# Designing an antibody against a DUF86 protein

The target is a DUF86 domain-containing protein from Verrucomicrobiota: MKTEAKQRLLDALEACRAVEQFAQGKDFTAYQADEMLRAAVERKLEVIGEAFTKLADAEPELAERFPDFRKIVGLRNRIIHGYDTVDDEIIWDVVENKLPALRRQVEKFLK

The starting antibody Fv, with heavy (HC) and light (LC) chains each numbered sequentially: VH: QVQLVQSGAEVKKPGASVKVSCKASGYDITWNRMHWVRQAPGQGLEWMGYILVALNKIEYNQKFKDRVTMTRDTSTSTVYMELSSLRSEDTAVYYCARSLNDYNPLAYWGQGTLVTVSS VL: DVVMTQSPLSLPVTLGQPASISCRSSQSLLSPSGITSLHWFQQRPGQSPRRLIYKASERSSGVPDRFSGSGSGTDFTLKISRVEAEDVGVYYCSQSVQNRLTFGGGTKVEIK

Computed backbone of the complex, before any changes:
Amino acid sequence: MKTEAKQRLLDALEACRAVEQFAQGKDFTAYQADEMLRAAVERKLEVIGEAFTKLADAEPELAERFPDFRKIVGLRNRIIHGYDTVDDEIIWDVVENKLPALRRQVEKFLK
Amino acid sequence: QVQLVQSGAEVKKPGASVKVSCKASGYDITWNRMHWVRQAPGQGLEWMGYILVALNKIEYNQKFKDRVTMTRDTSTSTVYMELSSLRSEDTAVYYCARSLNDYNPLAYWGQGTLVTVSS
Amino acid sequence: DVVMTQSPLSLPVTLGQPASISCRSSQSLLSPSGITSLHWFQQRPGQSPRRLIYKASERSSGVPDRFSGSGSGTDFTLKISRVEAEDVGVYYCSQSVQNRLTFGGGTKVEIK
């Protein structure tokens, strides 16, 4: 594994952990009502998506070992190109049901 | 430009089913809710339900819960609404409509599909 | 379900004059984030509905500025500052709280 690929995975891991910390103790209703939280989560999703985009560019076979990465990159691309065009509930589903598994997969790989 | 193009008019007998399609172009249906709204002749608008495509999350108006099924096929950019056990009072124009989010609903509408239920 | 009540049911208007349509909801449409989930639609004869106003007062793209929405809580108004011939049709208010929509009964606007 190249040093650049390891750094991209470390960037993604840090951002996943940040989102989990931001979302701790919150449900969708709280997320939807808190503009600062939504902005912070969206920013970290951009970081995660960019990290996986760069990983896929540099080492495409390694990126394929993370089965949800294309969905994360796709979501990031929607966020950066248009506010109000991604339903907040989709973002929250990623935070609640996808990012913890992704974080564990990245942690396991980096061991 | 966003377009929603629906399937053509249908004539059905009571007790049959109808499946109306709504094909989207100009955007990716994955990221939004698609709603279905109907309008009986001379009547107002009646919300039937939605599908949030990415999550396959579906909510129906309670009035239709046992007879309506909404599905999607992202490979063809199409959503479907199927209404079963048709009655004469189900004669209506059926619309699909795209919401951007919950405070920006029904921003784009399909052309409508007339479903006529008669003996 | 949230009940939406429109008045009047029929509104004959004179070209060039103002028109006003009232909508009342059975409960407040104000969200915890301060957004009002009240919207207005126009349906011209033989056409699909078209959204005019969302969030009580925001005009949709391409909607002329003679259309304006106002109100808060449970009482809302759509105004047309100068009615034109193409404004004939049925107007509906709607709420979208929790993405479950209900519509008012409609107001038919006709040129007298």

Nothing here is measured in a lab: every structure and every mutation's effect is a computer prediction.

## The first two heavy-chain loops

HC Leu55 rests against the target's Glu89, Ile90 and Asp93. With lysine in its place, is binding tightened or loosened? Loosened, the prediction suggests. Lysine forms a salt bridge with Glu89, but both it and HC Ala54 lose touch with Ile90. The charge pair probably cannot repay that nonpolar contact. The starting design remains the template, the best so far, on which each round builds.

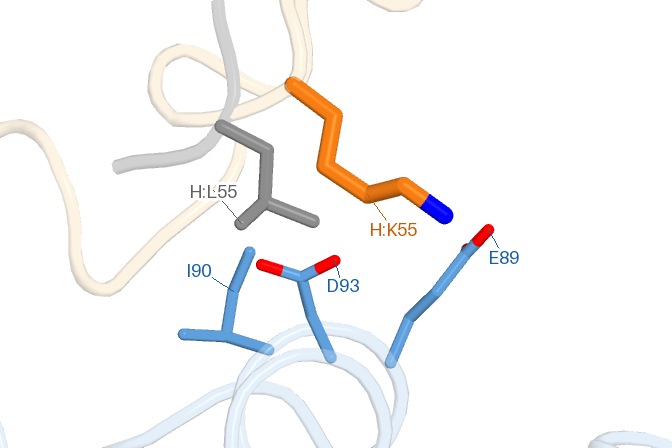
Lysine in place of HC Leu55 near Glu89, Ile90 and Asp93, with the old side chain gray, the new one orange and target residues blue. The close-ups each come from a single predicted structure, whose polar contacts are dashed; the text follows the consensus of the predictions, so the two can differ.

HC Trp31 lies across the target's Gly74, Leu75, Arg78, Val86 and Ile90, and hydrogen-bonds to Asp87, backbone to backbone. What follows from glutamate in its place? A predicted decline. Glutamate pairs with Arg78 and gives up the rest. This largely nonpolar patch seems to prefer a broad ring.

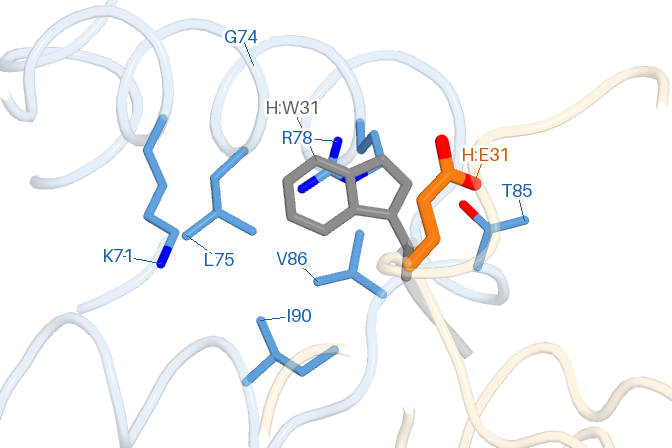
Glutamate in place of HC Trp31, near the target's Gly74, Leu75, Arg78 and Ile90.

HC Arg33 makes salt bridges with the target's Asp87 and Glu89. Is it true or false that tyrosine in its place would boost affinity? False; predicted affinity drops sharply. No reliable bound structure emerges, plausibly because a neutral ring cannot balance two carboxylates.

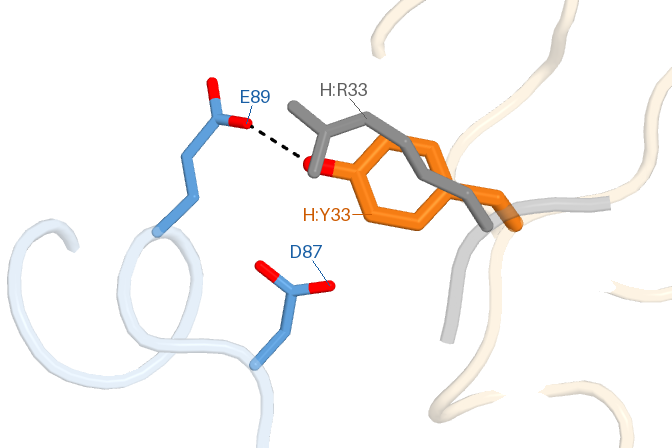
Tyrosine in place of HC Arg33, with the target's Asp87 and Glu89.

The next round puts phenylalanine in place of HC Leu55, aspartate in place of HC Lys57 and asparagine in place of HC Asp102. Leu55 touches the target's Glu89, Ile90 and Asp93, Lys57 pairs with Glu89, and Asp102 hydrogen-bonds to Gln32. Does the trio strengthen the hold? No, modelled binding gets much weaker, and the antibody's placement is uncertain. Aspartate could repel Glu89, though no single mutation can be blamed.

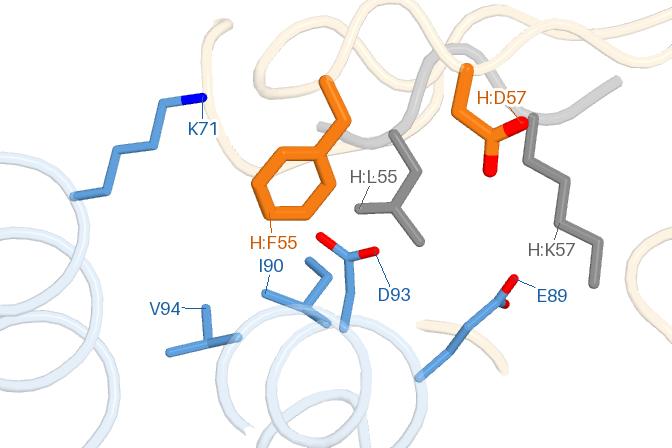
Phenylalanine in place of HC Leu55 and aspartate in place of HC Lys57, near the target's Glu89, Ile90 and Asp93.

## Around the target's Asp84 and Ile90

HC Leu100 only grazes the target's loop from Asp84 to Asp87. How does tyrosine in its place change binding? It boosts predicted binding and joins the template. The ring settles against Asp84, while HC Asn101 gains contact with Asp87. A longer side chain with a polar tip probably suits this polar loop.

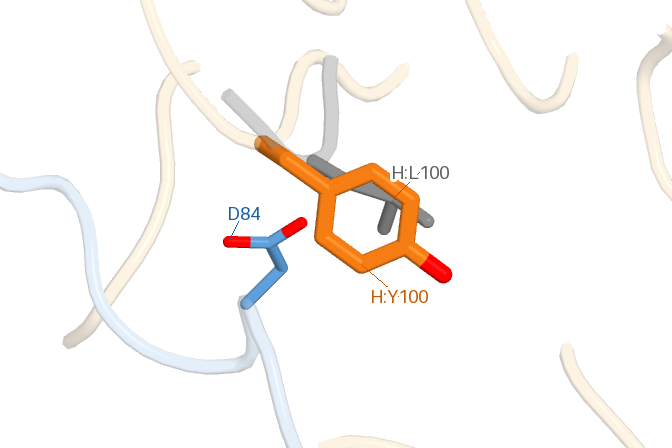
Tyrosine in place of HC Leu100, beside the target's Asp84.

HC Ala54 touches only the target's Ile90. How would you describe the impact of isoleucine in its place? Positive, by the prediction, so this mutation is carried forward too. Isoleucine keeps Ile90 and reaches Lys71, likely covering nonpolar surface that alanine leaves open. HC Asn101 also gains hydrogen bonds to the target's backbone, while HC Trp31 and HC Asn32 lose theirs.

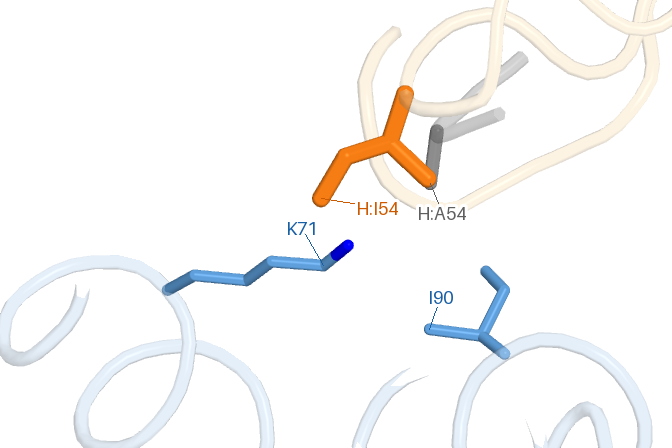
Isoleucine in place of HC Ala54, with the target's Lys71 and Ile90.

In the updated template, HC Arg33 still pairs with the target's Asp87 and Glu89. With tyrosine in its place here, is binding tightened or loosened? Greatly loosened, by the look of the prediction. Again there is no trustworthy complex, suggesting that the added contacts cannot stand in for this positive charge.

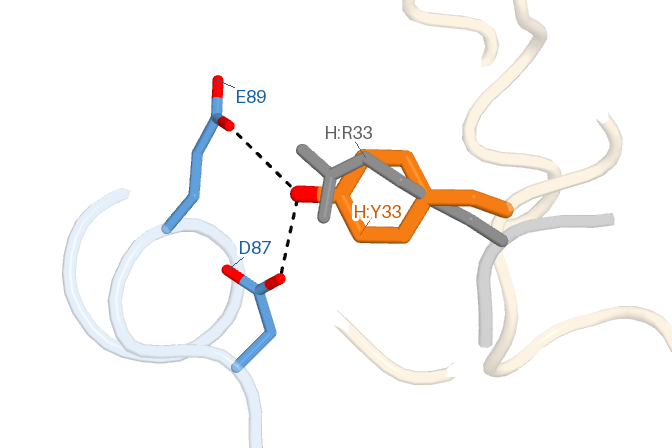
Tyrosine in place of HC Arg33 in the updated template, with the target's Asp87 and Glu89.

## The third heavy-chain loop and its neighbors

This round puts threonine in place of HC Ile54, asparagine in place of HC Asp102 and leucine in place of LC Pro32. Ile54 touches the target's Lys71 and Ile90, Asp102 brushes Gln32, and Pro32 leans on Gln32. What is the consequence, in brief? A steep predicted decline. Threonine loses Lys71, asparagine finds no lasting partner, and leucine keeps Gln32. Reduced packing at HC position 54 may contribute, but the effects cannot be separated.

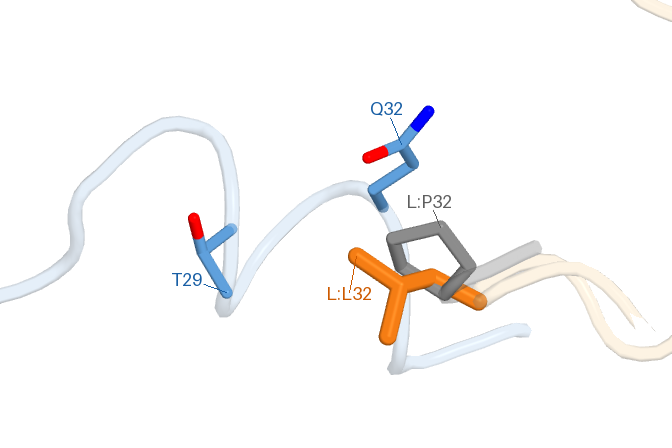
Leucine in place of LC Pro32, with the target's Thr29 and Gln32.

HC Asn104 hydrogen-bonds to the backbone of the target's Asp84. Is it true or false that proline in its place would raise affinity? False; computed affinity falls a long way. Proline makes no stable contact, HC Asn101 loses its bonds to the target's backbone, and HC Asp102 moves close to the like-charged Asp87. Proline cannot donate a hydrogen bond and probably reshapes the loop too.

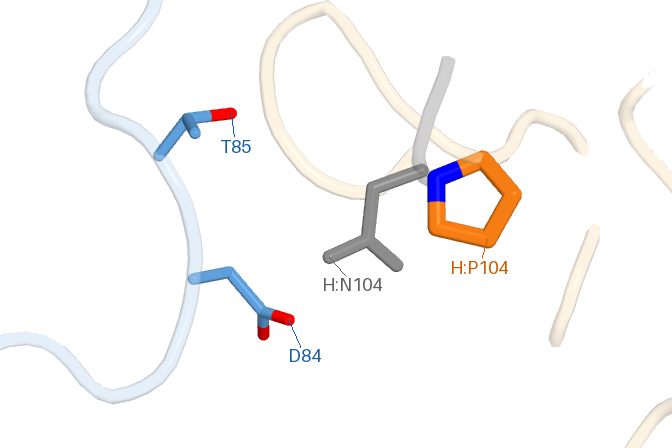
Proline in place of HC Asn104, with the target's Asp84 and Thr85.

HC Asp28 just skims the target's Arg78. Does histidine in its place strengthen the hold? No, predicted binding gets weaker. Histidine has no persistent target contact. The contacts explain little here, though aspartate may attract Arg78 from a distance.

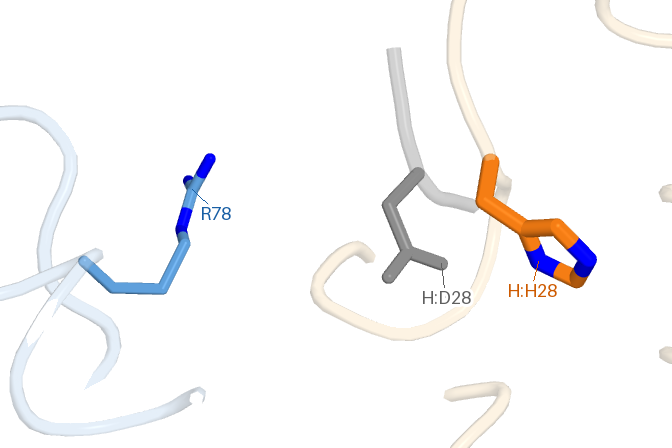
Histidine in place of HC Asp28, near the target's Arg78.

HC Asn101 hydrogen-bonds to the backbone of the target's Asp84 and Val86. How does lysine in its place change binding? It badly erodes modelled binding. Lysine touches Thr85 and forms a salt bridge with Asp88, but HC Tyr103, HC Asn104 and LC Lys55 all lose contacts with Asp84. A short amide apparently fits this network better, even on an acidic surface.

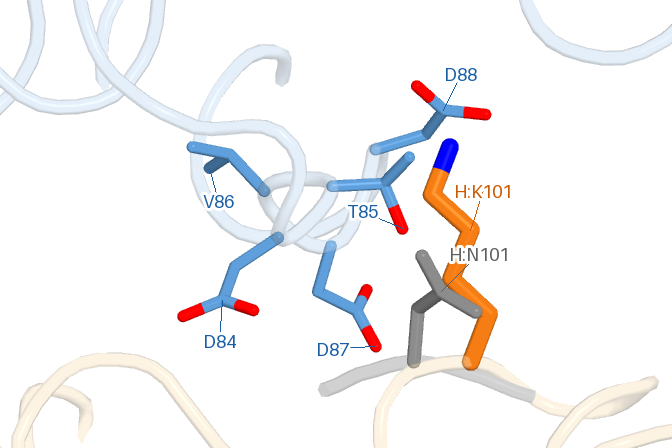
Lysine in place of HC Asn101, along the target's Asp84 to Asp88.

## Across the interface

Next come arginine in place of HC Leu55, histidine in place of HC Tyr100 and glycine in place of LC Ser33. Leu55 now touches the target's Asp93, Tyr100 rests on Thr85, and Ser33 grazes Gln32 and Arg38. How would you describe their impact? Strongly negative, according to the prediction. With no dependable bound structure, there are no contacts to explain why.

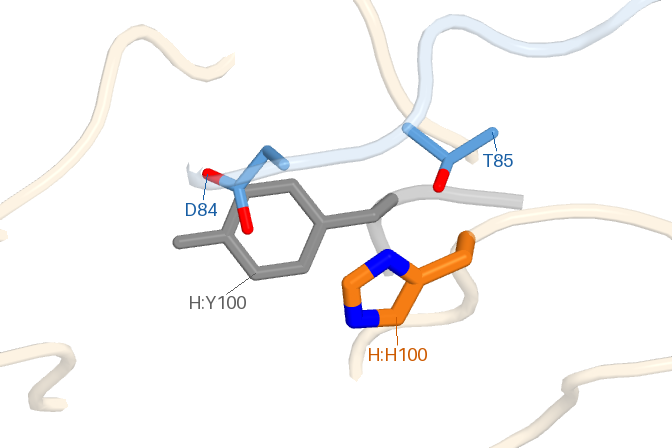
Histidine in place of HC Tyr100, with the target's Asp84 and Thr85.

HC Trp31 covers the target's Lys71, Gly74, Leu75, Arg78 and Ile90, HC Ile54 touches Lys71 and Ile90, and HC Tyr100 meets Thr85. With tyrosine in place of Trp31 and leucine in place of both Ile54 and Tyr100, is binding tightened or loosened? Loosened, the model suggests. HC Tyr31 trades Lys71 and Gly74 for Val86 and Asp87, and HC Leu54 keeps both partners. HC Leu100 makes only glancing contact, while HC Asn101 and HC Asn104 lose bonds to the target's backbone. Undoing the earlier tyrosine gain may be part of the cost.

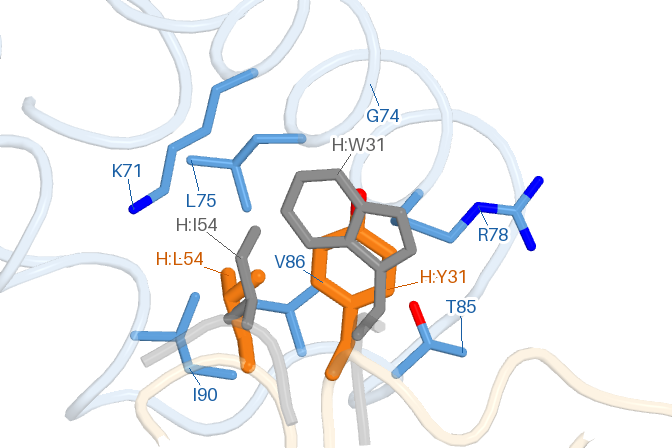
Tyrosine in place of HC Trp31 and leucine in place of HC Ile54, near the target's Lys71, Leu75, Arg78 and Ile90.

Another round puts glutamine in place of HC Asp102, aspartate in place of HC Ala107 and asparagine in place of LC Ser33. Asp102 brushes the target's Gln32, Ala107 has no regular contact, and Ser33 grazes Gln32 and Arg38. What is the consequence? A predicted improvement, and all three enter the template. Glutamine packs against and hydrogen-bonds with Asp87 and Asp88. HC Asp107 only skims Tyr83, and LC Asn33 makes the same light contacts as serine. A neutral amide plausibly suits these acidic partners better than aspartate does, but the credit belongs to the set.

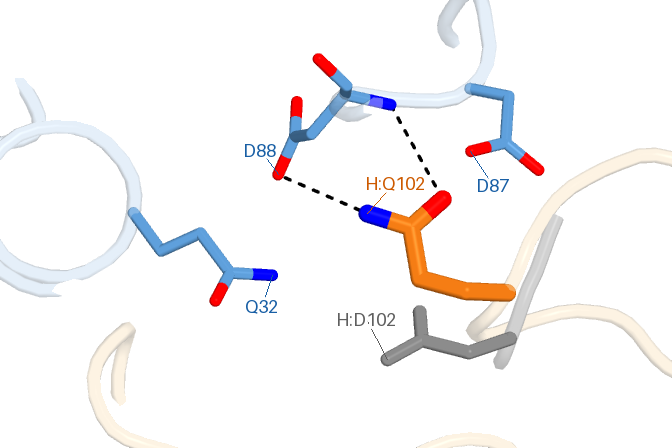
Glutamine in place of HC Asp102, with the target's Gln32, Asp87 and Asp88.

HC Trp31 covers the target's Gly74, Leu75, Arg78 and Ile90, HC Arg33 pairs with Asp87 and Glu89, and HC Leu52 packs against Asp87, Glu89 and Ile90. Is it true or false that glutamine in place of Trp31, asparagine in place of Arg33 and serine in place of Leu52 would boost affinity? False; expected affinity falls steeply. Glutamine makes only a backbone hydrogen bond with Arg78, and the other two lose their hold. Removing packing and charge pairing together is the likely cause.

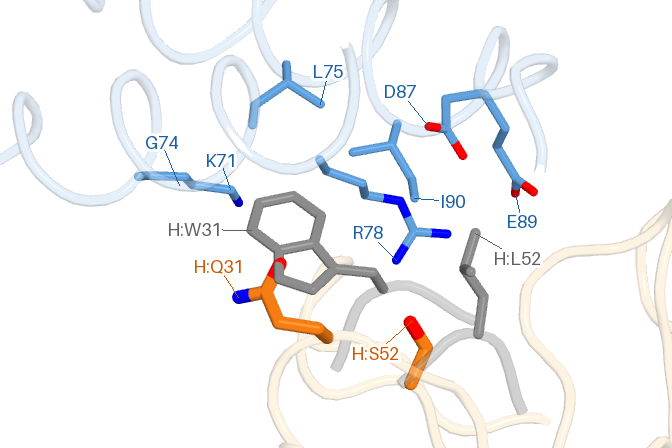
Glutamine in place of HC Trp31 and serine in place of HC Leu52, near the target's Leu75, Arg78, Asp87, Glu89 and Ile90.

## What this target wants

The best design carries HC Ile54, Tyr100, Gln102 and Asp107, plus LC Asn33. It is predicted to bind far better than the start, with a confidently modelled interface.

Its sequence: VH: QVQLVQSGAEVKKPGASVKVSCKASGYDITWNRMHWVRQAPGQGLEWMGYILVILNKIEYNQKFKDRVTMTRDTSTSTVYMELSSLRSEDTAVYYCARSYNQYNPLDYWGQGTLVTVSS VL: DVVMTQSPLSLPVTLGQPASISCRSSQSLLSPNGITSLHWFQQRPGQSPRRLIYKASERSSGVPDRFSGSGSGTDFTLKISRVEAEDVGVYYCSQSVQNRLTFGGGTKVEIK

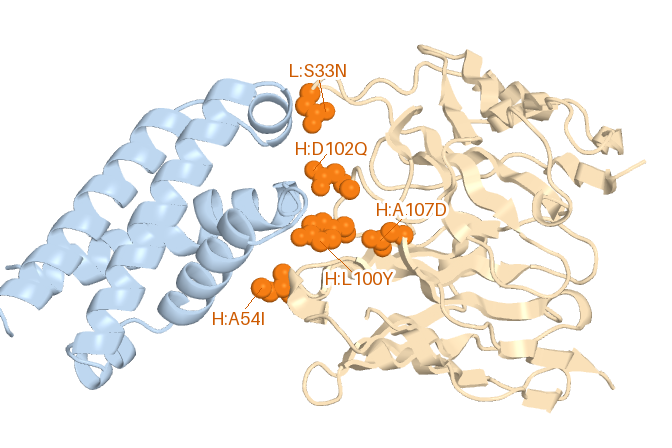
The final complex, with the target pale blue, the antibody pale orange and side chains that differ from the start as orange spheres.

The predictions favor nonpolar bulk around the target's Ile90. HC Trp31 covers the patch extending to Leu75 and Arg78, HC Leu52 and Ile54 also pack on Ile90, and HC Leu55 lies along Glu89 and Asp93.

They favor positive charge in particular places: above all HC Arg33, facing Asp87 and Glu89. HC Lys57 also pairs with Glu89, and LC Lys55 with Asp84. Along the target's Tyr83 to Asp88, they favor neutral hydrogen-bonding side chains: HC Tyr100, Asn101, Gln102 and Asn104.

They argue against removing the charge of HC Arg33, putting proline at HC position 104 or swapping HC Asp28 for histidine. They also discourage trading close packing or backbone hydrogen bonds for a salt bridge: at HC positions 31, 55 and 101, the new charge finds a partner and predicted binding still falls.